# Tuning a minibinder against a MerR family regulator

The target is a MerR family transcriptional regulator from a Bacteroidales bacterium, possibly just one domain of it.

Target sequence: MGKRKRNLKLFYSIKEVSRLFDVKESTLRYWEEEFKELNPRKTKGGVRQYRQEDIQVVELIHFLLRKKKLTIAGARKQMENKKEPTMRRVETIERLTSVRDELKGILDAMSQAENELNQ

Starting binder: SSIMISIKDIKRILIDILNNLEEILLEQLDDDEESEDSDDEVEAVEEIIDAIQDFISKAKEYIAYILS

Backbone model:
Amino acid sequence: MGKRKRNLKLFYSIKEVSRLFDVKESTLRYWEEEFKELNPRKTKGGVRQYRQEDIQVVELIHFLLRKKKLTIAGARKQMENKKEPTMRRVETIERLTSVRDELKGILDAMSQAENELNQ
Amino acid sequence: SSIMISIKDIKRILIDILNNLEEILLEQLDDDEESEDSDDEVEAVEEIIDAIQDFISKAKEYIAYILS
Repeated sequence: MGKRKRNLKLFYSIKEVSRLFDVKESTLRYWEEEFKELNPRKTKGGVRQYRQEDIQVVELIHFLLRKKKLTIAGARKQMENKKEPTMRRVETIERLTSVRDELKGILDAMSQAENELNQ
Repeated sequence: SSIMISIKDIKRILIDILNNLEEILLEQLDDDEESEDSDDEVEAVEEIIDAIQDFISKAKEYIAYILS
């Protein structure tokens, strides 16, 4: 889940971010309280406006809590002390995941071709 | 003379690569790891990714040729 290549939106609502990462809106509000790096702008009416910068921070928090399965305290410490190495790790995992998914797609296509030849 | 590479042969190679990728992914996601990766370890993973991407490009061209 990376940034968009063609940005037609300047801001994302909390509901949109909730769907993008498959987390509850209440969870996103909790992360705002626990992680100082996550500070989306709010309108005068209190409506959150997530920018691309905010999406990247949510992605990092999501990785630390959901993929690495750290505690809130552990994730906060890593965001504060090791943000740059952690971002590099996320990028490496995204590259590996993309290559793995492409490989699986090729294998599926080859299995289809094999089945058609045997028929 | 040339040797025809079978779909089965390419499939075996790709499955082996996929298994290696899954292992590397698990190592990157290891919850018990507390040590920092060295520059050599990061470079090794990047070289593996580059090699696999190159092989994938060649495999895609071959598959497209077979199916055309």

Every structure here is predicted, and every verdict on binding is computed from those structures, not measured.

## 1. What do K11E, E22I and L29M do to the starting binder?

Result: These helix 1 mutations are predicted to be neutral, so the starting design remains the parent. Binder position 11 loses its bonds to target S111 and E114, and position 22 trades salt bridges with target R100 and K104 for packing against L96 and T97. Binder M29 meets target F63 and R89 instead of I93. The pose shifts, and new contacts may offset the losses.

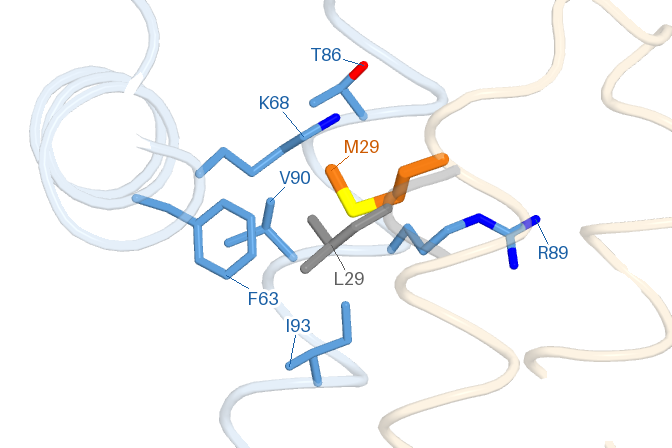
L29M near target F63, R89 and I93, with the old binder overlaid on the new pose; close-ups show old side chains in gray, new ones in orange and target residues in blue. The close-ups each come from a single predicted structure, whose polar contacts are dashed; the text goes by what most predictions agree on, which may be fewer bonds.

## 2. How do E46H and I56M fare in helix 2?

Result: The variant outperforms in silico and becomes the parent. Binder E46 only grazed target R95, whereas histidine hydrogen-bonds to both T92 and R95. The longer, flexible M56 adds target V99 to isoleucine's contacts with E102, L103 and I106. Either change could explain the gain.

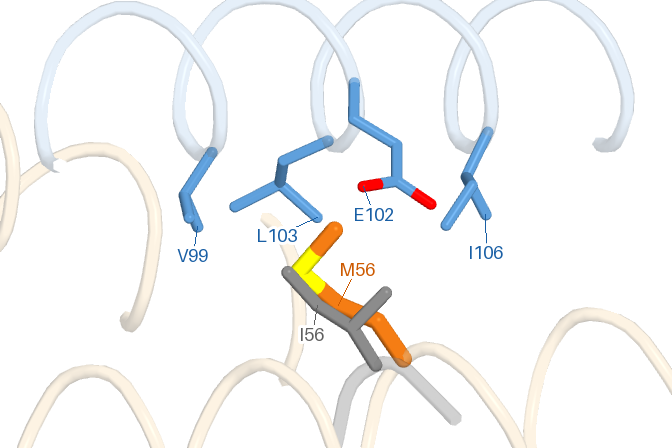
I56M with target V99, E102, L103 and I106.

## 3. What happens with L14T and L18I?

Result: The pair is neutral in silico and is not kept. Midway along helix 1, binder T14 still touches target L103 and L107, plausibly through its methyl group. Binder I18 holds target L103 and K104 but gives up R100. Both sites seem to tolerate branching near the backbone.

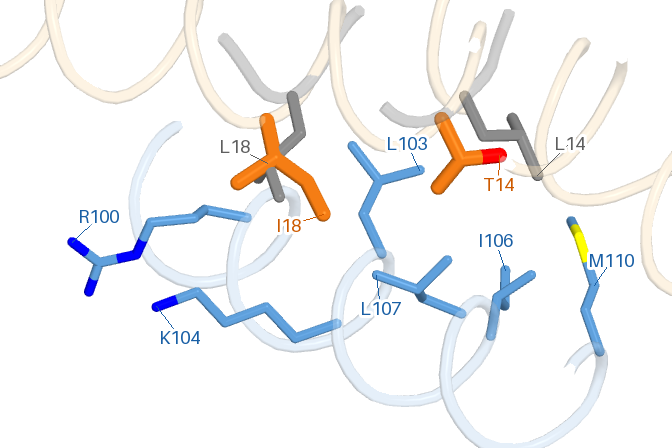
L18I and L14T beside target R100, L103, K104 and L107.

## 4. What follows from L21I, H46D and I49W?

Result: The prediction is strongly deleterious, and the parent stays. The binder can no longer be placed reliably. In the parent, L21 lies against target V99 and R100, H46 bonds to T92 and R95, and I49 covers R95 and L96. Tryptophan may be too bulky between the helices, but the other mutations could share the blame.

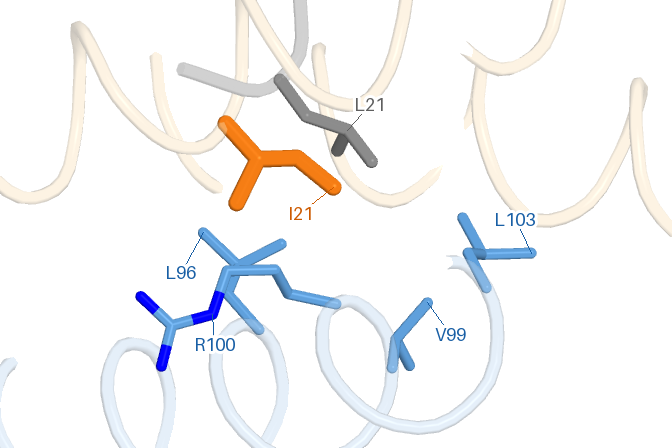
L21I with target L96, V99, R100 and L103.

## 5. Do L14M and I63L make a difference?

Result: Their predicted effect is neutral, and neither is retained. Binder M14 extends beyond target L103 and L107 to I106 and M110. Late in helix 2, binder L63 adds target A109 to its M110 contact. Broader hydrophobic coverage does not automatically help.

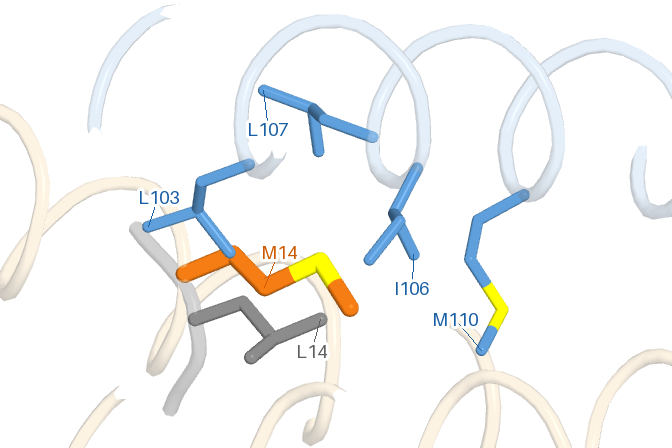
L14M among target L103, I106, L107 and M110.

## 6. How does the binder respond to I3R, M56Q and K60R?

Result: This variant underperforms in silico and is dropped. Near the binder's N-terminus, R3 loses a faint contact with target L117, while R60 preserves lysine's contacts with target E102 and I106. Binder Q56 hydrogen-bonds to the target V99 backbone but leaves L103. A polar amide on this hydrophobic patch is a plausible, though unisolated, cause.

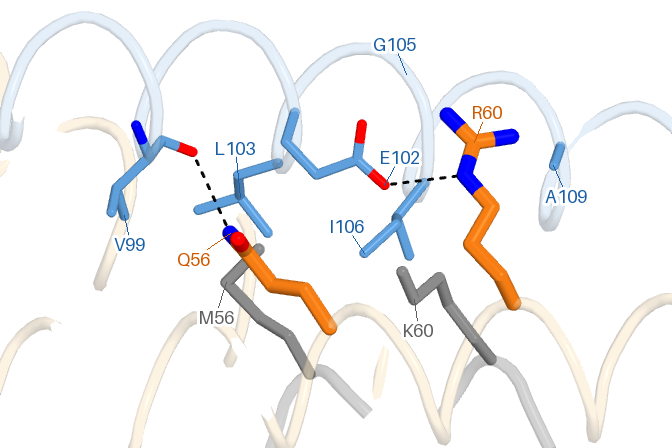
M56Q and K60R facing target V99, E102, L103 and I106.

## 7. What comes of I7L and E22N?

Result: Together they are predicted to be neutral, leaving the parent in place. In helix 1, binder L7 keeps target M110 but loses E114, and uncharged N22 forfeits the salt bridge to target R100. New salt bridges from the binder's loop to target K82 and R89 may compensate.

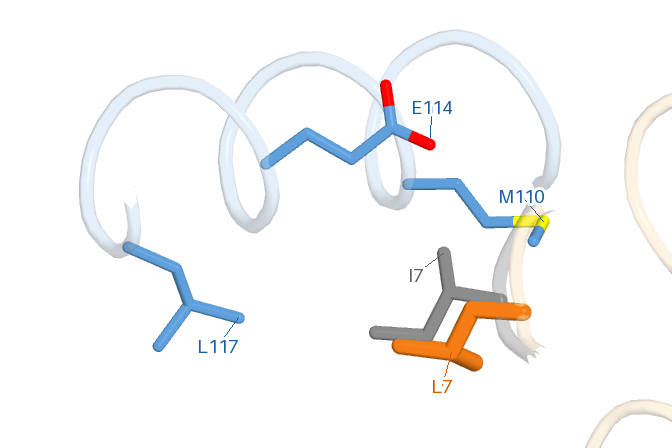
I7L near target M110, E114 and L117.

## 8. Where do L18I, Q28L and L29I lead?

Result: The trio is predicted to be beneficial and forms the new parent. Binder I18 again keeps target L103 and K104 while losing R100. At the end of helix 1, L28 sheds glutamine's side-chain hydrogen bond to target R89 but retains the backbone bond and the I93 contact, a natural fit for leucine. Binder position 29 switches from target I93 to K67. Since L18I appeared in a neutral variant, positions 28 and 29 are likelier contributors.

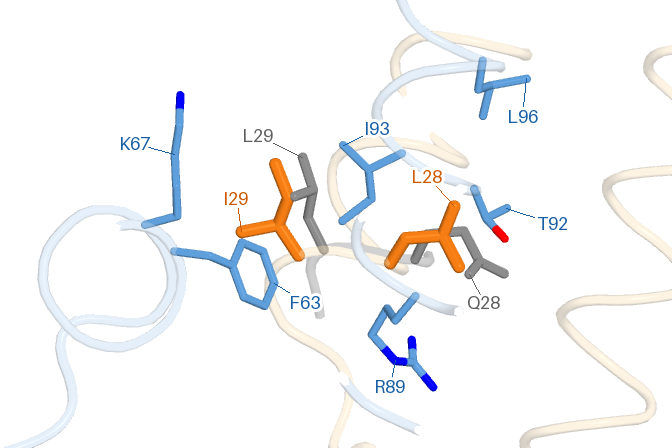
Q28L and L29I around target K67, R89 and I93.

## 9. What is the effect of I18M, E22S and E33K?

Result: In silico the combination underperforms, so it is discarded. Binder M18 exchanges target K104 for R100 and L107. S22 loses the salt bridges to target R100 and K104, and K33 in the loop loses the one to target K68. Removing acids opposite basic residues may be the cost, although other variants tolerate losing E22.

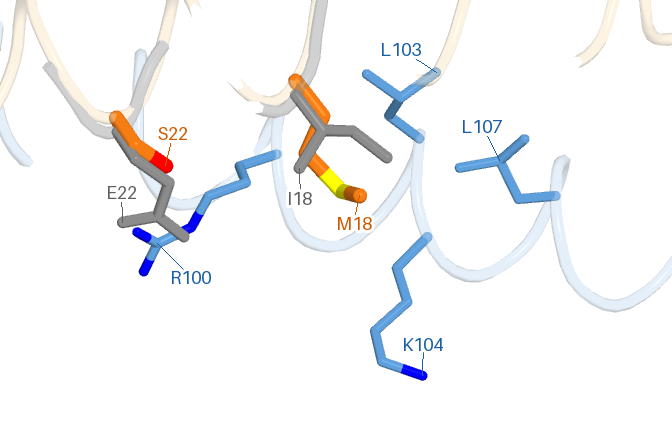
I18M and E22S opposite target R100, L103, K104 and L107.

## 10. How do I49Y and L67W play out?

Result: The variant underperforms severely in silico and is set aside. In helix 2, I49 rested against target R95 and L96, and L67 against A113. Neither aromatic replacement makes a lasting contact. This echoes the I49W variant, suggesting limited room at binder position 49, though neither test isolates it.

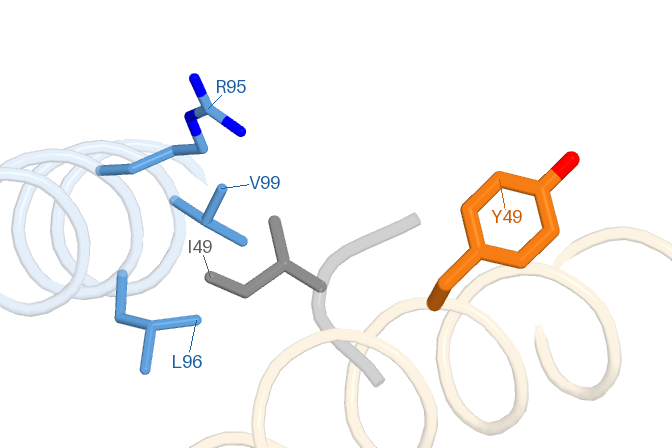
I49Y beside target R95, L96 and V99.

## 11. What about I10L, K11R and D39N?

Result: The modelled effect is neutral, and the parent stands. In helix 1, L10 still meets target M110, while R11 keeps the salt bridge to target E114 but loses M110 and S111. In helix 2, N39 replaces a salt bridge to target R88 with a hydrogen bond. Much of the chemistry survives, which may explain the tie.

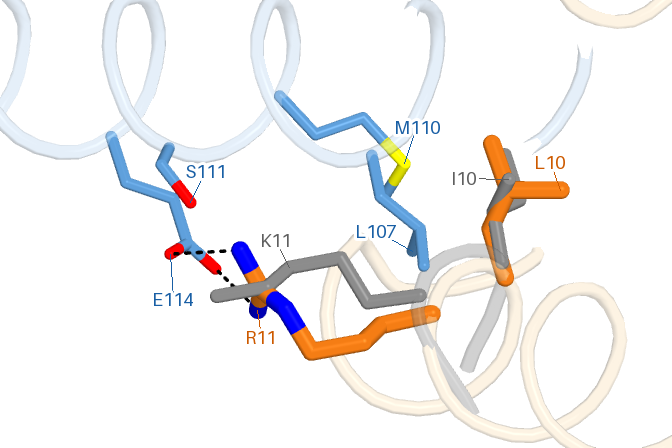
K11R and I10L with target L107, M110, S111 and E114.

## 12. Do I49L and D50E change the picture?

Result: These helix 2 mutations are neutral in silico and go no further. Binder L49 retains target R95 and L96 and adds V99, while E50 maintains aspartate's salt bridge to R95. Position 49 apparently accepts another aliphatic side chain of the same size.

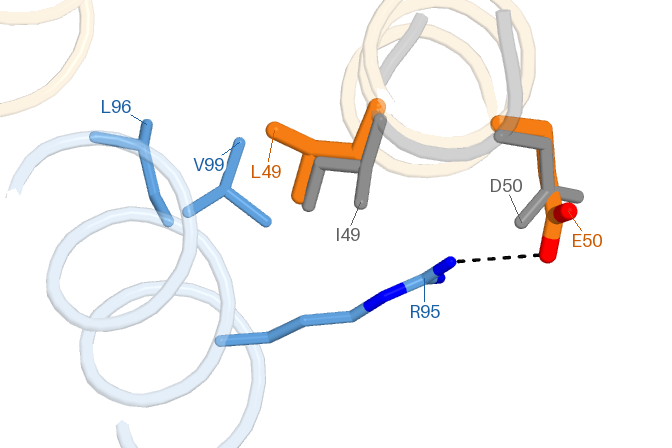
I49L and D50E against target R95, L96 and V99.

## 13. What do D31K and E33H do in the loop?

Result: They are predicted to be neutral and are not adopted. Binder K31 keeps the backbone hydrogen bond to target K68 but brings positive charge near R89. Binder H33 swaps the K68 salt bridge for contacts with target K68, L70 and Q78, perhaps balancing that repulsion.

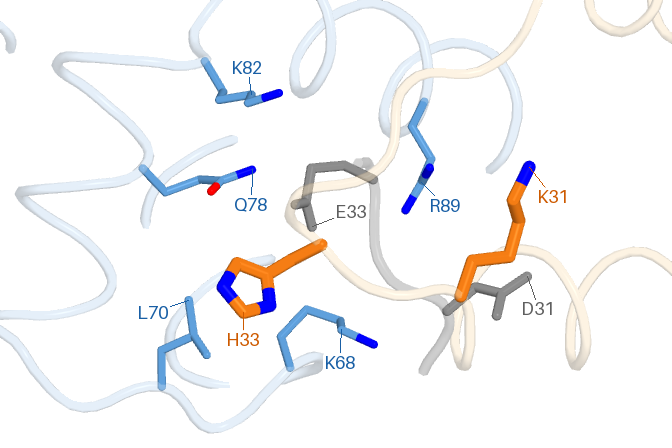
E33H and D31K near target K68, L70, Q78 and R89.

## 14. How do L14R, E33R and E41K turn out?

Result: The set is predicted to be highly deleterious and is rejected. Binder R14 hydrogen-bonds to target S111 and keeps L107 but loses I106. R33 in the loop loses the target K68 salt bridge, and K41 in helix 2 loses a slight contact with target R89. Charge on a hydrophobic patch and extra positive charge near a basic region could both hurt.

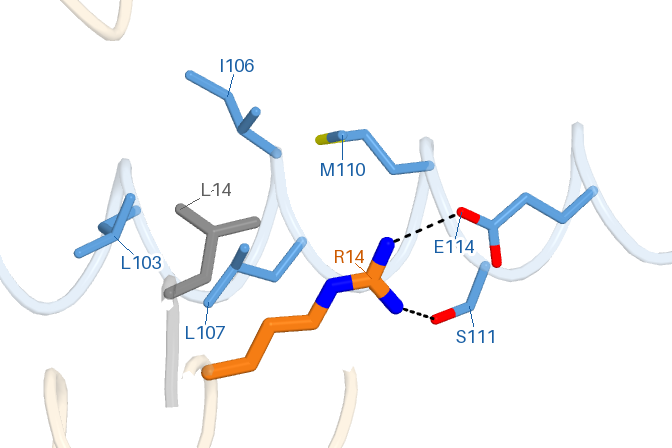
L14R with target I106, L107, M110 and S111.

## 15. What happens with L25I and Q53K?

Result: This pair outperforms in silico and becomes the parent. In helix 1, I25 keeps target L96 and trades I93 and R100 for T97. In helix 2, K53 loses glutamine's hydrogen bond to target R95 and only brushes V99. Elsewhere, binder L21 gains target V99 and E34 gains P85, but the contacts do not clearly explain the improvement.

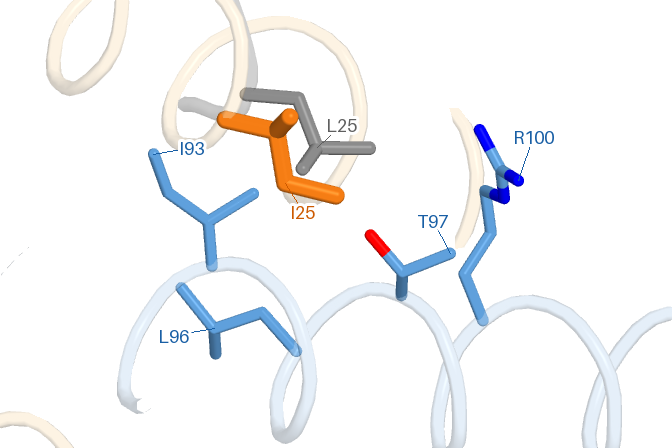
L25I among target I93, L96, T97 and R100.

## 16. How do K11L and I52W fare?

Result: The prediction is deleterious, so the parent is kept. Binder L11 touches target I106 and L107 but cannot reproduce lysine's bonds to S111 and E114. In helix 2, W52 retains target L103 and loses V99. The pose shifts. Because the K11E variant lost the same bonds and stayed neutral, tryptophan's bulk may matter here.

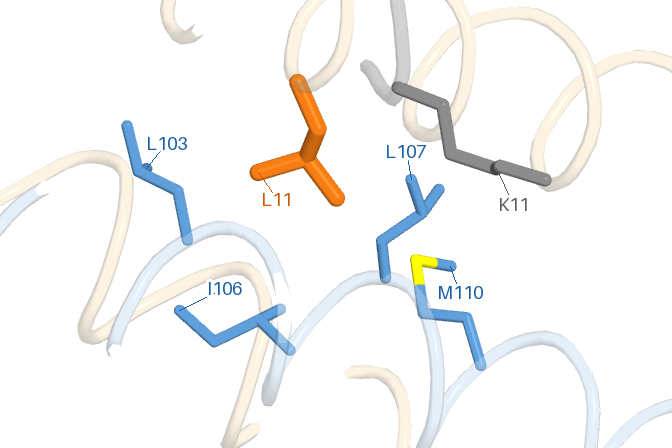
K11L near target I106, L107 and M110, with the old binder overlaid on the new pose.

## What this target wants from a binder

The best design is variant 15, carrying L18I, L25I, Q28L, L29I, E46H, Q53K and I56M. It far outperforms the starting binder in silico, with a confidently predicted interface.

Final binder: SSIMISIKDIKRILIDIINNLEEIILELIDDDEESEDSDDEVEAVHEIIDAIKDFMSKAKEYIAYILS

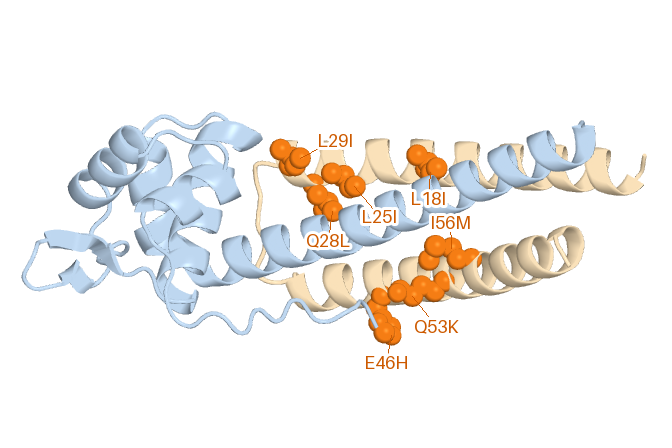
The final complex, with the target in pale blue, the binder in pale orange and mutated side chains as orange spheres.

The predictions favor two helices covering the target's hydrophobic stripe of I93, L96, V99, L103, I106, L107 and M110. Aliphatic side chains suit binder positions 7, 10, 14, 15, 17, 18, 21, 25 and 28 in helix 1, and 45, 49, 52 and 63 in helix 2, with methionine at 56. Similar-sized swaps are often tolerated.

Around that stripe, the models favor complementary charges: binder K11 opposite target E114, E22 opposite K104, and the acidic D31, E34 and E41 near K68 and R89. Individual salt bridges often appear dispensable.

The predictions argue against large aromatics at binder positions 49, 52 and 67, arginine at 14, glutamine at 56, and lysine or arginine at 33 and 41. Each was tested alongside other mutations, so these cautions remain inferences.